# Designing a minibinder against a thiamine-binding protein domain

A tryptophan sits on a helix of our target, beside a strand whose backbone is available for pairing. The target is a thiamine-binding protein domain-containing protein from Bacillota, and the binder is an 81-residue miniprotein. Every structure and binding change here was predicted by computation, not observed in an experiment.

Target sequence: MLCAEVSIYPQKTNSPGQVINNSINSLSNENIQYKVGSLSTHIDGNDEQVWNGIKKVFDAAKTSGEVSMVVTISNTAH

Starting binder: SFTYEITFTIRAIPAAGAAAGASEEAAERAFRSFPRMRIVFVGVDSEEEVERIAEEQFERAKEVFGVDEENEEVTMTIERQ

Predicted structure:
């Protein structure tokens, strides 16, 4: 089981919160647990679920324009 | 037991031997961005185990992001915390 903490930094946009929310909402049709935190989004699951979730968030964020994204993955998902 | 940080980097490999526009295909690959990723493993008992786990995660990352190793350089760095 893994935990991923994903931080999204939209660039050159007047609505960074909207980009972030759109990216996180892309996870709603995945079979994966996620929680939106004040500084980042947590994704929990098996290796496949976590990595697929990371890619989906990144792809969605890129659709909104230039984005920087940092991912921290840990084996301590509690 | 120990804590380890593993970092992945993906970047385009410039086309070798190409004409004056040698970086054109590499420039197209440079548009393909990749998240900055850090993996933290806690409670690992040996460097051999870290290397095995890191390799497993590295292979999965390459598969998920569809890395083309003929045209993209991928690196993994392991640091003990």
């Amino acid at each position: 089981m893994l935990c991923a903490e994903v931080s999204i930094y939209p660039q050159k946009t007047n609505s960074p919160g909207q980009v972030i929310n759109n990216s996180i909402n892309s996870l709603s049709n995945e079979n994966i647990q996620y929680k939106v935190g004040s500084l980042s989004t947590h994704i929990d699951g098996n290796d496949e679920q976590v990595w697929n979730g990371i890619k989906k968030v990144f792809d969605a964020a890129k659709t909104s324009g230039e984005v920087s994204m940092v991912v921290t993955i840990s084996n301590t998902a509690h | 037991s120990f804590t380890y940080e593993i970092t992945f980097t993906i970047r385009a490999i410039p086309a070798a031997g190409a004409a004056a526009g040698a970086s054109e295909e590499a420039a197209e690959r440079a548009f393909r961005s990749f998240p900055r990723m850090r993996i933290v493993f806690v409670g690992v008992d040996s460097e051999e185990e870290v290397e095995r786990i890191a390799e497993e995660q590295f292979e999965r990352a390459k598969e998920v992001f569809g890395v083309d190793e003929e045209n993209e350089e991928v690196t993994m760095t392991i640091e003990r915390q």

At the outset, the binder's second strand paired with the target from M69 to N75, while its second helix covered the target's tryptophan, W51. Mutations always refer to the binder, and each mutant was built from and compared with the best design so far.

## 1. S33F+M37F+Q57W

The binder bearing S33F+M37F+Q57W was predicted to engage the target less tightly than the starting design. F33 reached target F58, and F37 added target I73. On the second helix, W57 packed against target L2, W51 and I73 but gave up glutamine's hydrogen bonds to D47 and W51. The extra bulk may not have repaid those bonds.

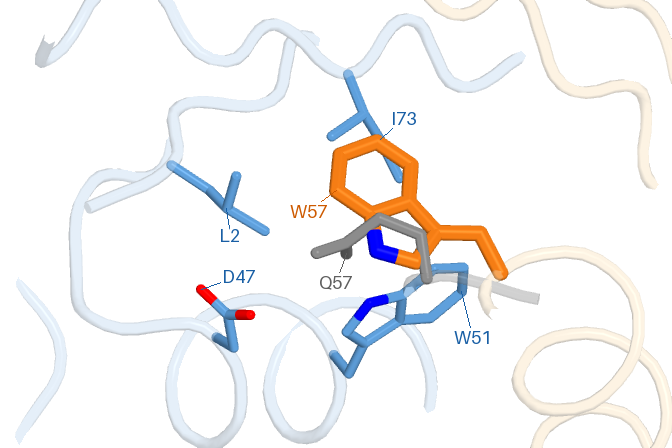
Q57W near target L2, D47, W51 and I73, with the old side chain gray, the new one orange and target residues blue. The close-ups each come from a single predicted structure, whose polar contacts are dashed; the text goes by what most predictions agree on, which may be fewer bonds.

## 2. F41L+R60K+F65Y

F41L+R60K+F65Y in the binder sharply weakened predicted binding. No reliable pose emerged. F41 had touched target N75, R60 had lain against W51, and F65 had covered W51, I54, K55 and F58. Tyrosine's hydroxyl may suit that largely greasy patch poorly.

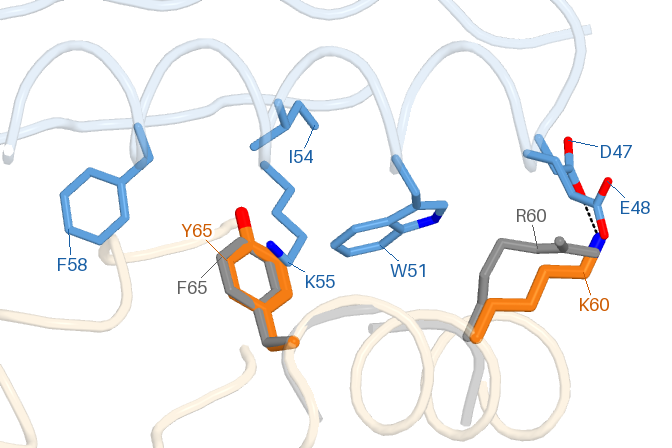
F65Y and R60K near target E48, W51, I54 and F58.

## 3. A12P+S33N+P35L

With A12P+S33N+P35L, the prediction was a probable improvement. In the binder's loop, N33 packed on target F58 and made a backbone hydrogen bond with V67. L35 traded proline's packing on target F58 and M69 for packing on S68 and a backbone bond with M69. Leucine has the backbone NH that proline lacks, which may favor strand pairing. Position 12 had no lasting contact either way, while binder R60 gained a salt bridge to target E48. All three mutations were carried forward.

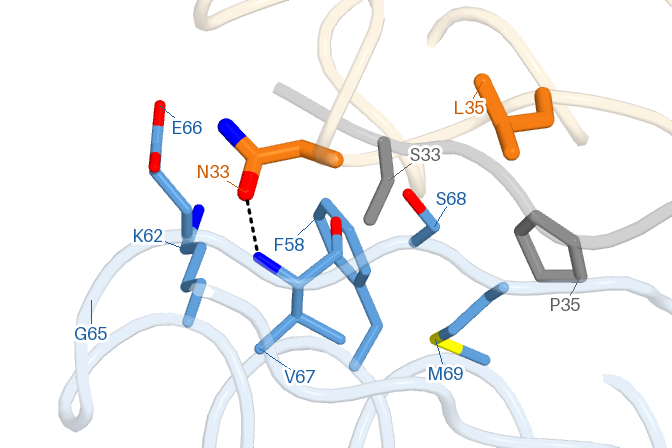
S33N and P35L near target F58, V67, S68 and M69, with the old binder laid onto the new pose.

## 4. N33V+R38H+V42E

Swapping in N33V+R38H+V42E left a weaker predicted binder. V33 lost asparagine's contact with target F58 and only grazed V67. H38 and E42 kept their predecessors' contacts along the target strand, but binder R60 lost its salt bridge. The loosened loop may have contributed.

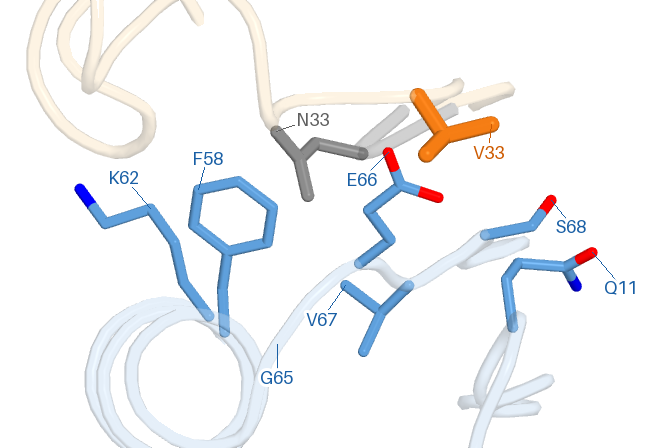
N33V near target F58 and V67.

## 5. R38H+R60N+F65H

Upon R38H+R60N+F65H, the complex was predicted to form far less readily. The model found no dependable arrangement. H38 had still paired with the target in the previous mutant, so suspicion falls on the helix: N60 cannot form a salt bridge to target E48, and H65 brings polarity to W51, I54 and F58.

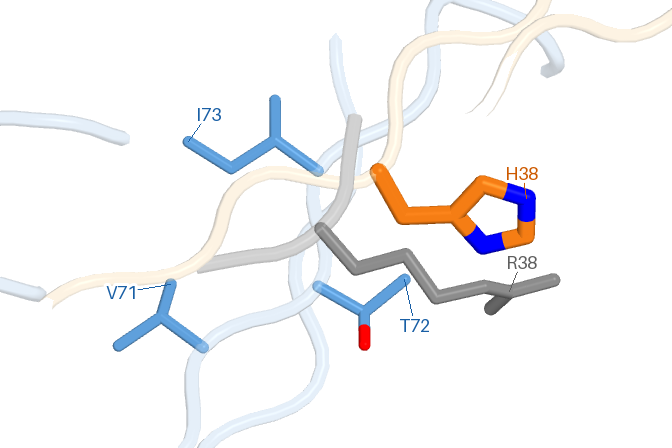
R38H near target V71, T72 and I73, with the mutant laid onto the earlier design's pose.

## 6. R32K+N33Y+F41Y

The binder bearing R32K+N33Y+F41Y was expected to hold the target less tightly than the best design so far. K32 lost arginine's salt bridge to target E66 and its bond to S68, pairing with V67 instead. Y33 kept target F58 but not V67, and Y41 kept N75 but not L2. Losses at both ends of the strand may have added up.

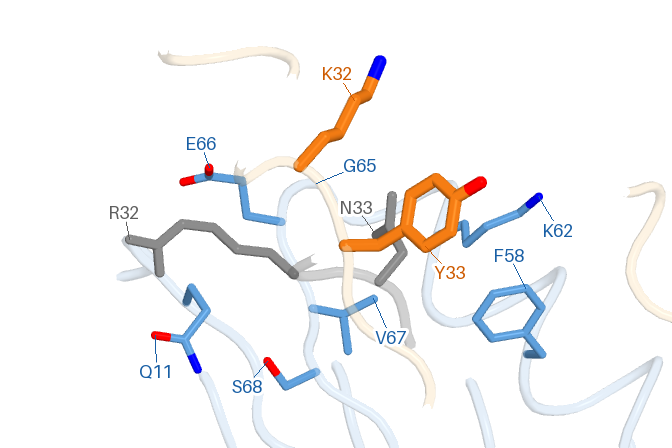
N33Y and R32K near target F58, E66, V67 and S68.

## 7. R36V+M37L

On the binder's pairing strand, R36V+M37L strengthened predicted binding. V36 kept the backbone bond with target V71, added one with M69 and packed against V70. L37 added target V71 to methionine's contacts with W51 and I73. Valine favors strands, and both side chains plausibly suited their nonpolar neighbors, though neither was tried alone. This became the best design so far.

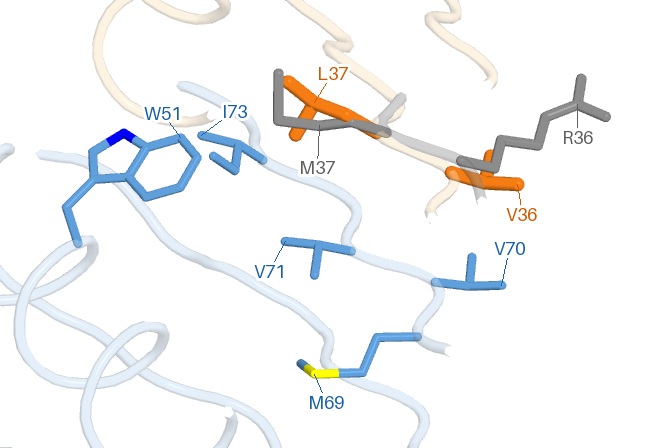
R36V and M37L near target W51, M69, V70, V71 and I73.

## 8. N33V+I39R

For N33V+I39R, the forecast was a severe impairment. No trustworthy pose remained. By now N33 and I39 only brushed the target, so lost contacts explain little. Arginine may have put a charge too near the hydrophobic target I73.

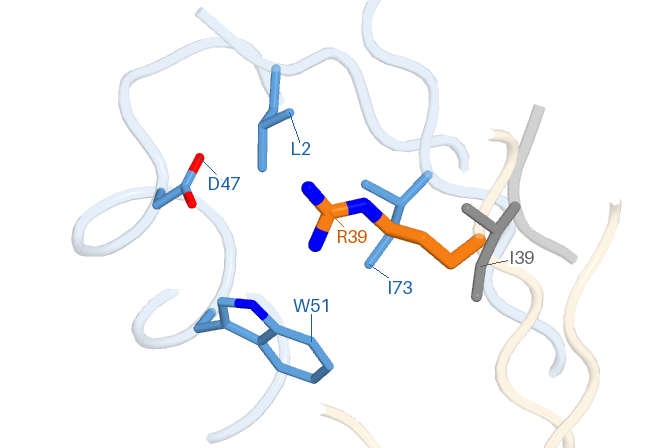
I39R near target L2, D47, W51 and I73.

## 9. V40S+R60E

Swapping in V40S+R60E gave a much weaker predicted binder. S40 still paired with target I73 but lost valine's backbone bond to S74. E60 packed on and hydrogen-bonded to target W51, but the salt bridge to E48 disappeared. An acid facing an acid, and serine's weaker taste for strands, could both have hurt.

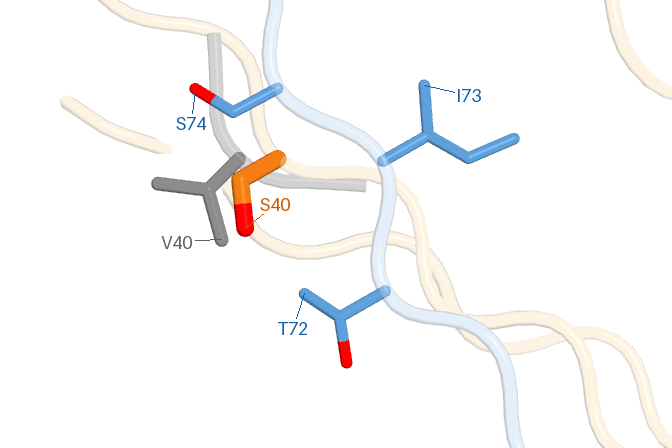
V40S near target T72, I73 and S74.

## 10. R29S+A30Y+A61I

Upon R29S+A30Y+A61I, the modelled complex formed far less readily. On the first helix, S29 lost arginine's packing on target K12 and E66, and position 30 remained out of steady contact. I61 touched target W51 as alanine had, but binder L37 lost target I73, and bonds to S68 vanished. Isoleucine may have crowded the interface.

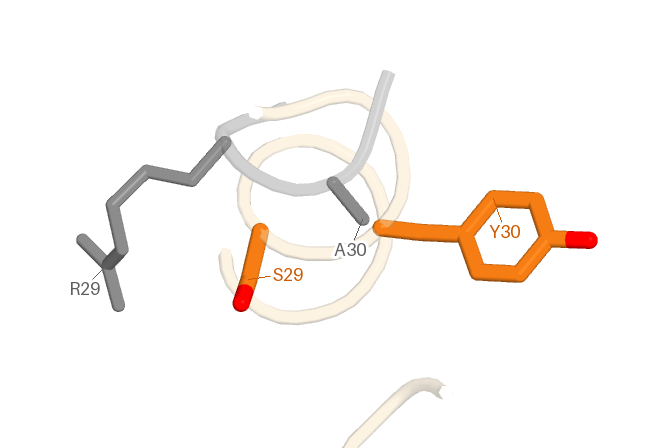
R29S and A30Y, with the old binder laid onto the new pose and no target residue close enough to draw.

## 11. F34L+M76R

The binder bearing F34L+M76R was predicted to engage the target about as tightly as the best design so far. L34 lost the ring's packing on target S68 but kept the backbone bonds to S68 and M69, which perhaps mattered more. Position 76, on the third strand, made no lasting contact. Neither mutation was kept.

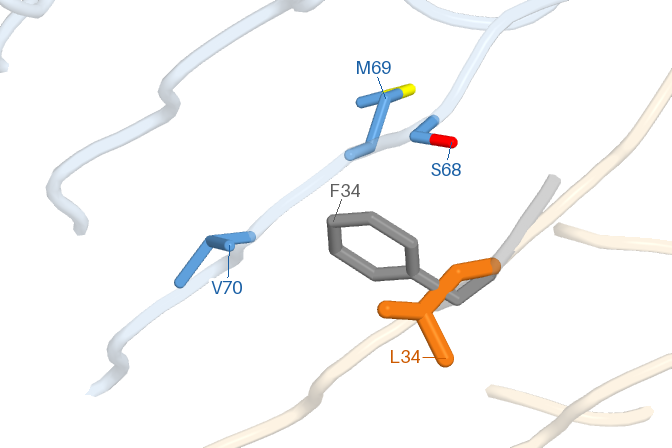
F34L near target S68, M69 and V70.

## 12. L37R+R38M+Q57R

L37R+R38M+Q57R in the binder greatly weakened predicted binding. The partners had no convincing pose. L37 had nestled against target W51, V71 and I73, probably a costly place to bury a charge. R38's pairing with the target strand and Q57's hydrogen bond to W51 were also at stake.

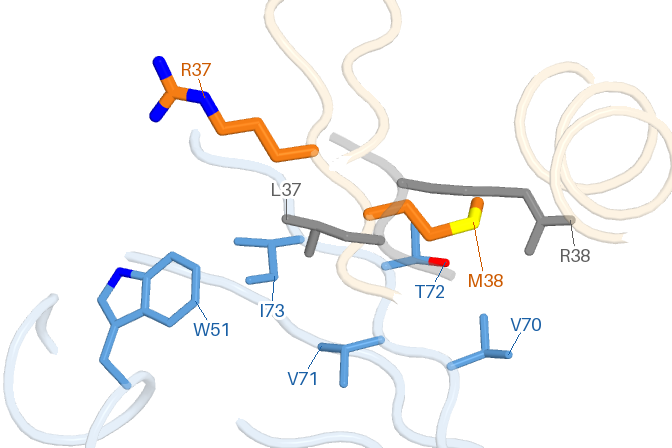
R38M and L37R near target W51, V71, T72 and I73.

## 13. I10V+F34L

With I10V+F34L, the prediction was a probable impairment. L34 kept its bond with target M69 but lost S68 altogether. Position 10 had no steady target contact, yet binder V64 lost target I54 and F65 lost W51. Since F34L had been tolerated earlier, the smaller V10 may have unsettled the binder's own packing.

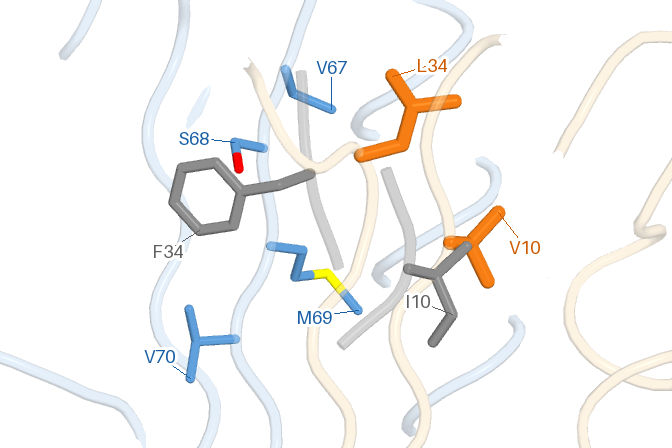
F34L and I10V, shown with target V67, S68, M69 and V70.

## 14. F34L+A61I

Swapping in F34L+A61I left a binder expected to be weaker. L34 paired with target V67 and M69 and packed on S68, though without phenylalanine's bond to it. I61 again touched target W51, and binder L37 again lost target I73. That repetition hints that position 61 has little spare room.

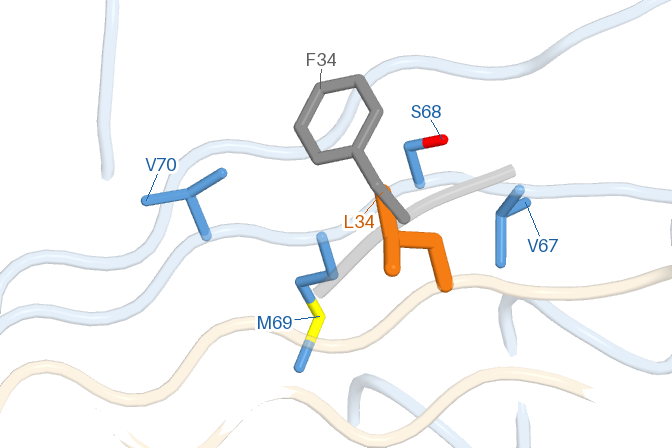
F34L near target V67, S68, M69 and V70.

## 15. R32K+F41R+R60E

Upon R32K+F41R+R60E, the complex was predicted to form less readily. K32 lost the bond to target S68 and packed on E66, close to the like-charged K12. R41 retained target N75 but dropped L2 and S74. E60 again forfeited the salt bridge to target E48. Poorly matched charges may have been responsible.

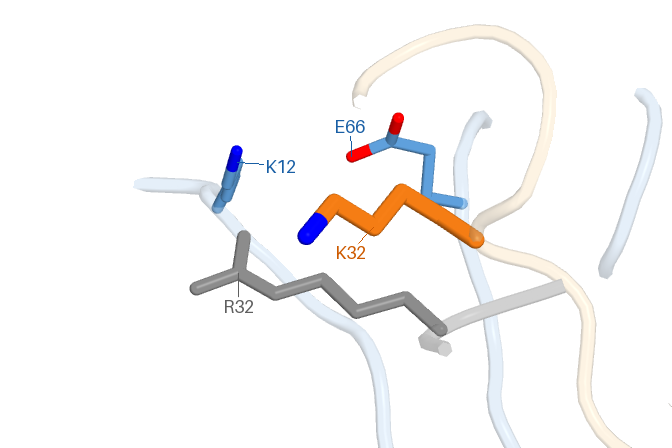
R32K near target K12 and E66, with the old binder laid onto the new pose.

## 16. L35F+V64I

The binder bearing L35F+V64I gripped the target less tightly in the prediction. F35 added target V71 to leucine's contact with M69, while I64 kept W51 and K55 but lost I54. Larger side chains may have fitted less snugly, though the contacts do not settle it.

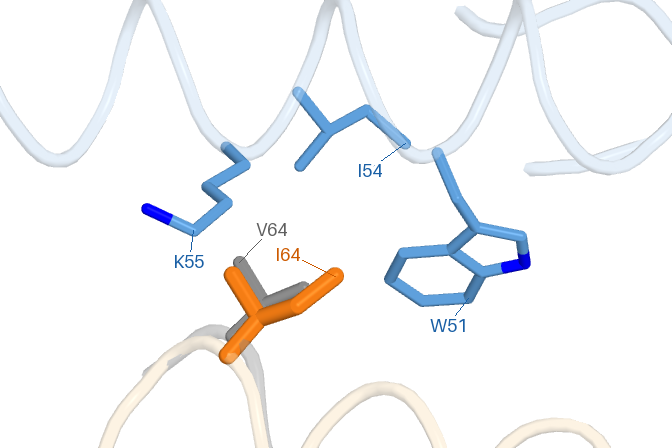
V64I near target W51, I54 and K55.

## 17. R29G+F41V

R29G+F41V in the binder weakened predicted binding. G29 lost arginine's contacts with target K12 and E66, and V41 lost phenylalanine's with L2, S74 and N75. Both replacements were probably too short to reach, and glycine may also have loosened the helix.

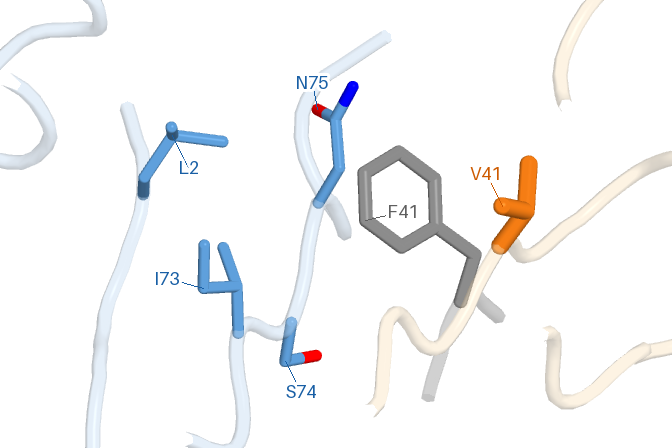
F41V near target L2, I73, S74 and N75.

## What this target wants

The best design overall was mutant 7, carrying A12P+S33N+P35L+R36V+M37L. It was predicted to bind far better than the start, with a confidently modelled interface.

Final binder: SFTYEITFTIRPIPAAGAAAGASEEAAERAFRNFLVLRIVFVGVDSEEEVERIAEEQFERAKEVFGVDEENEEVTMTIERQ

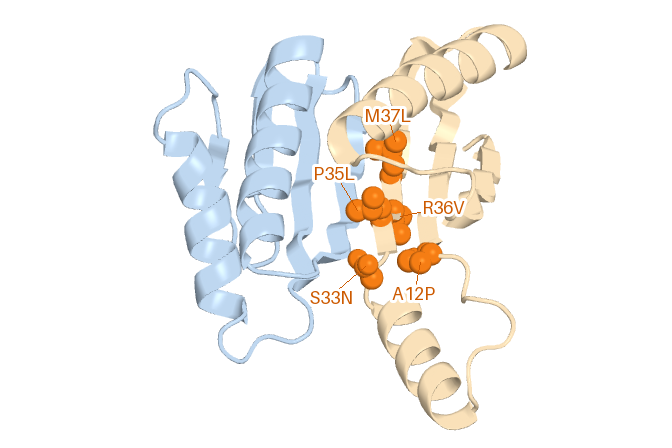
The whole final complex, with the target pale blue, the binder pale orange and side chains that differ from the start as orange spheres.

Because mutations came in groups, preferences at single positions remain inferences. The predictions favor a binder strand, positions 34 to 42, running along the target from S68 to T76. It does best with nonpolar L35, V36, L37 and V40, and with F41 reaching target L2, S74 and N75.

Around target W51, the predictions favor hydrogen-bonding Q57, small A61, hydrophobic V64 and F65, and R60 bridging to target E48. On the first helix, they favor keeping R29 against target K12 and E66, and R32 beside S68.

They argue against charge at binder positions 37 and 39, acid at 60, polar rings at 65, extra bulk at 61 and 64, and short side chains at 29 and 41.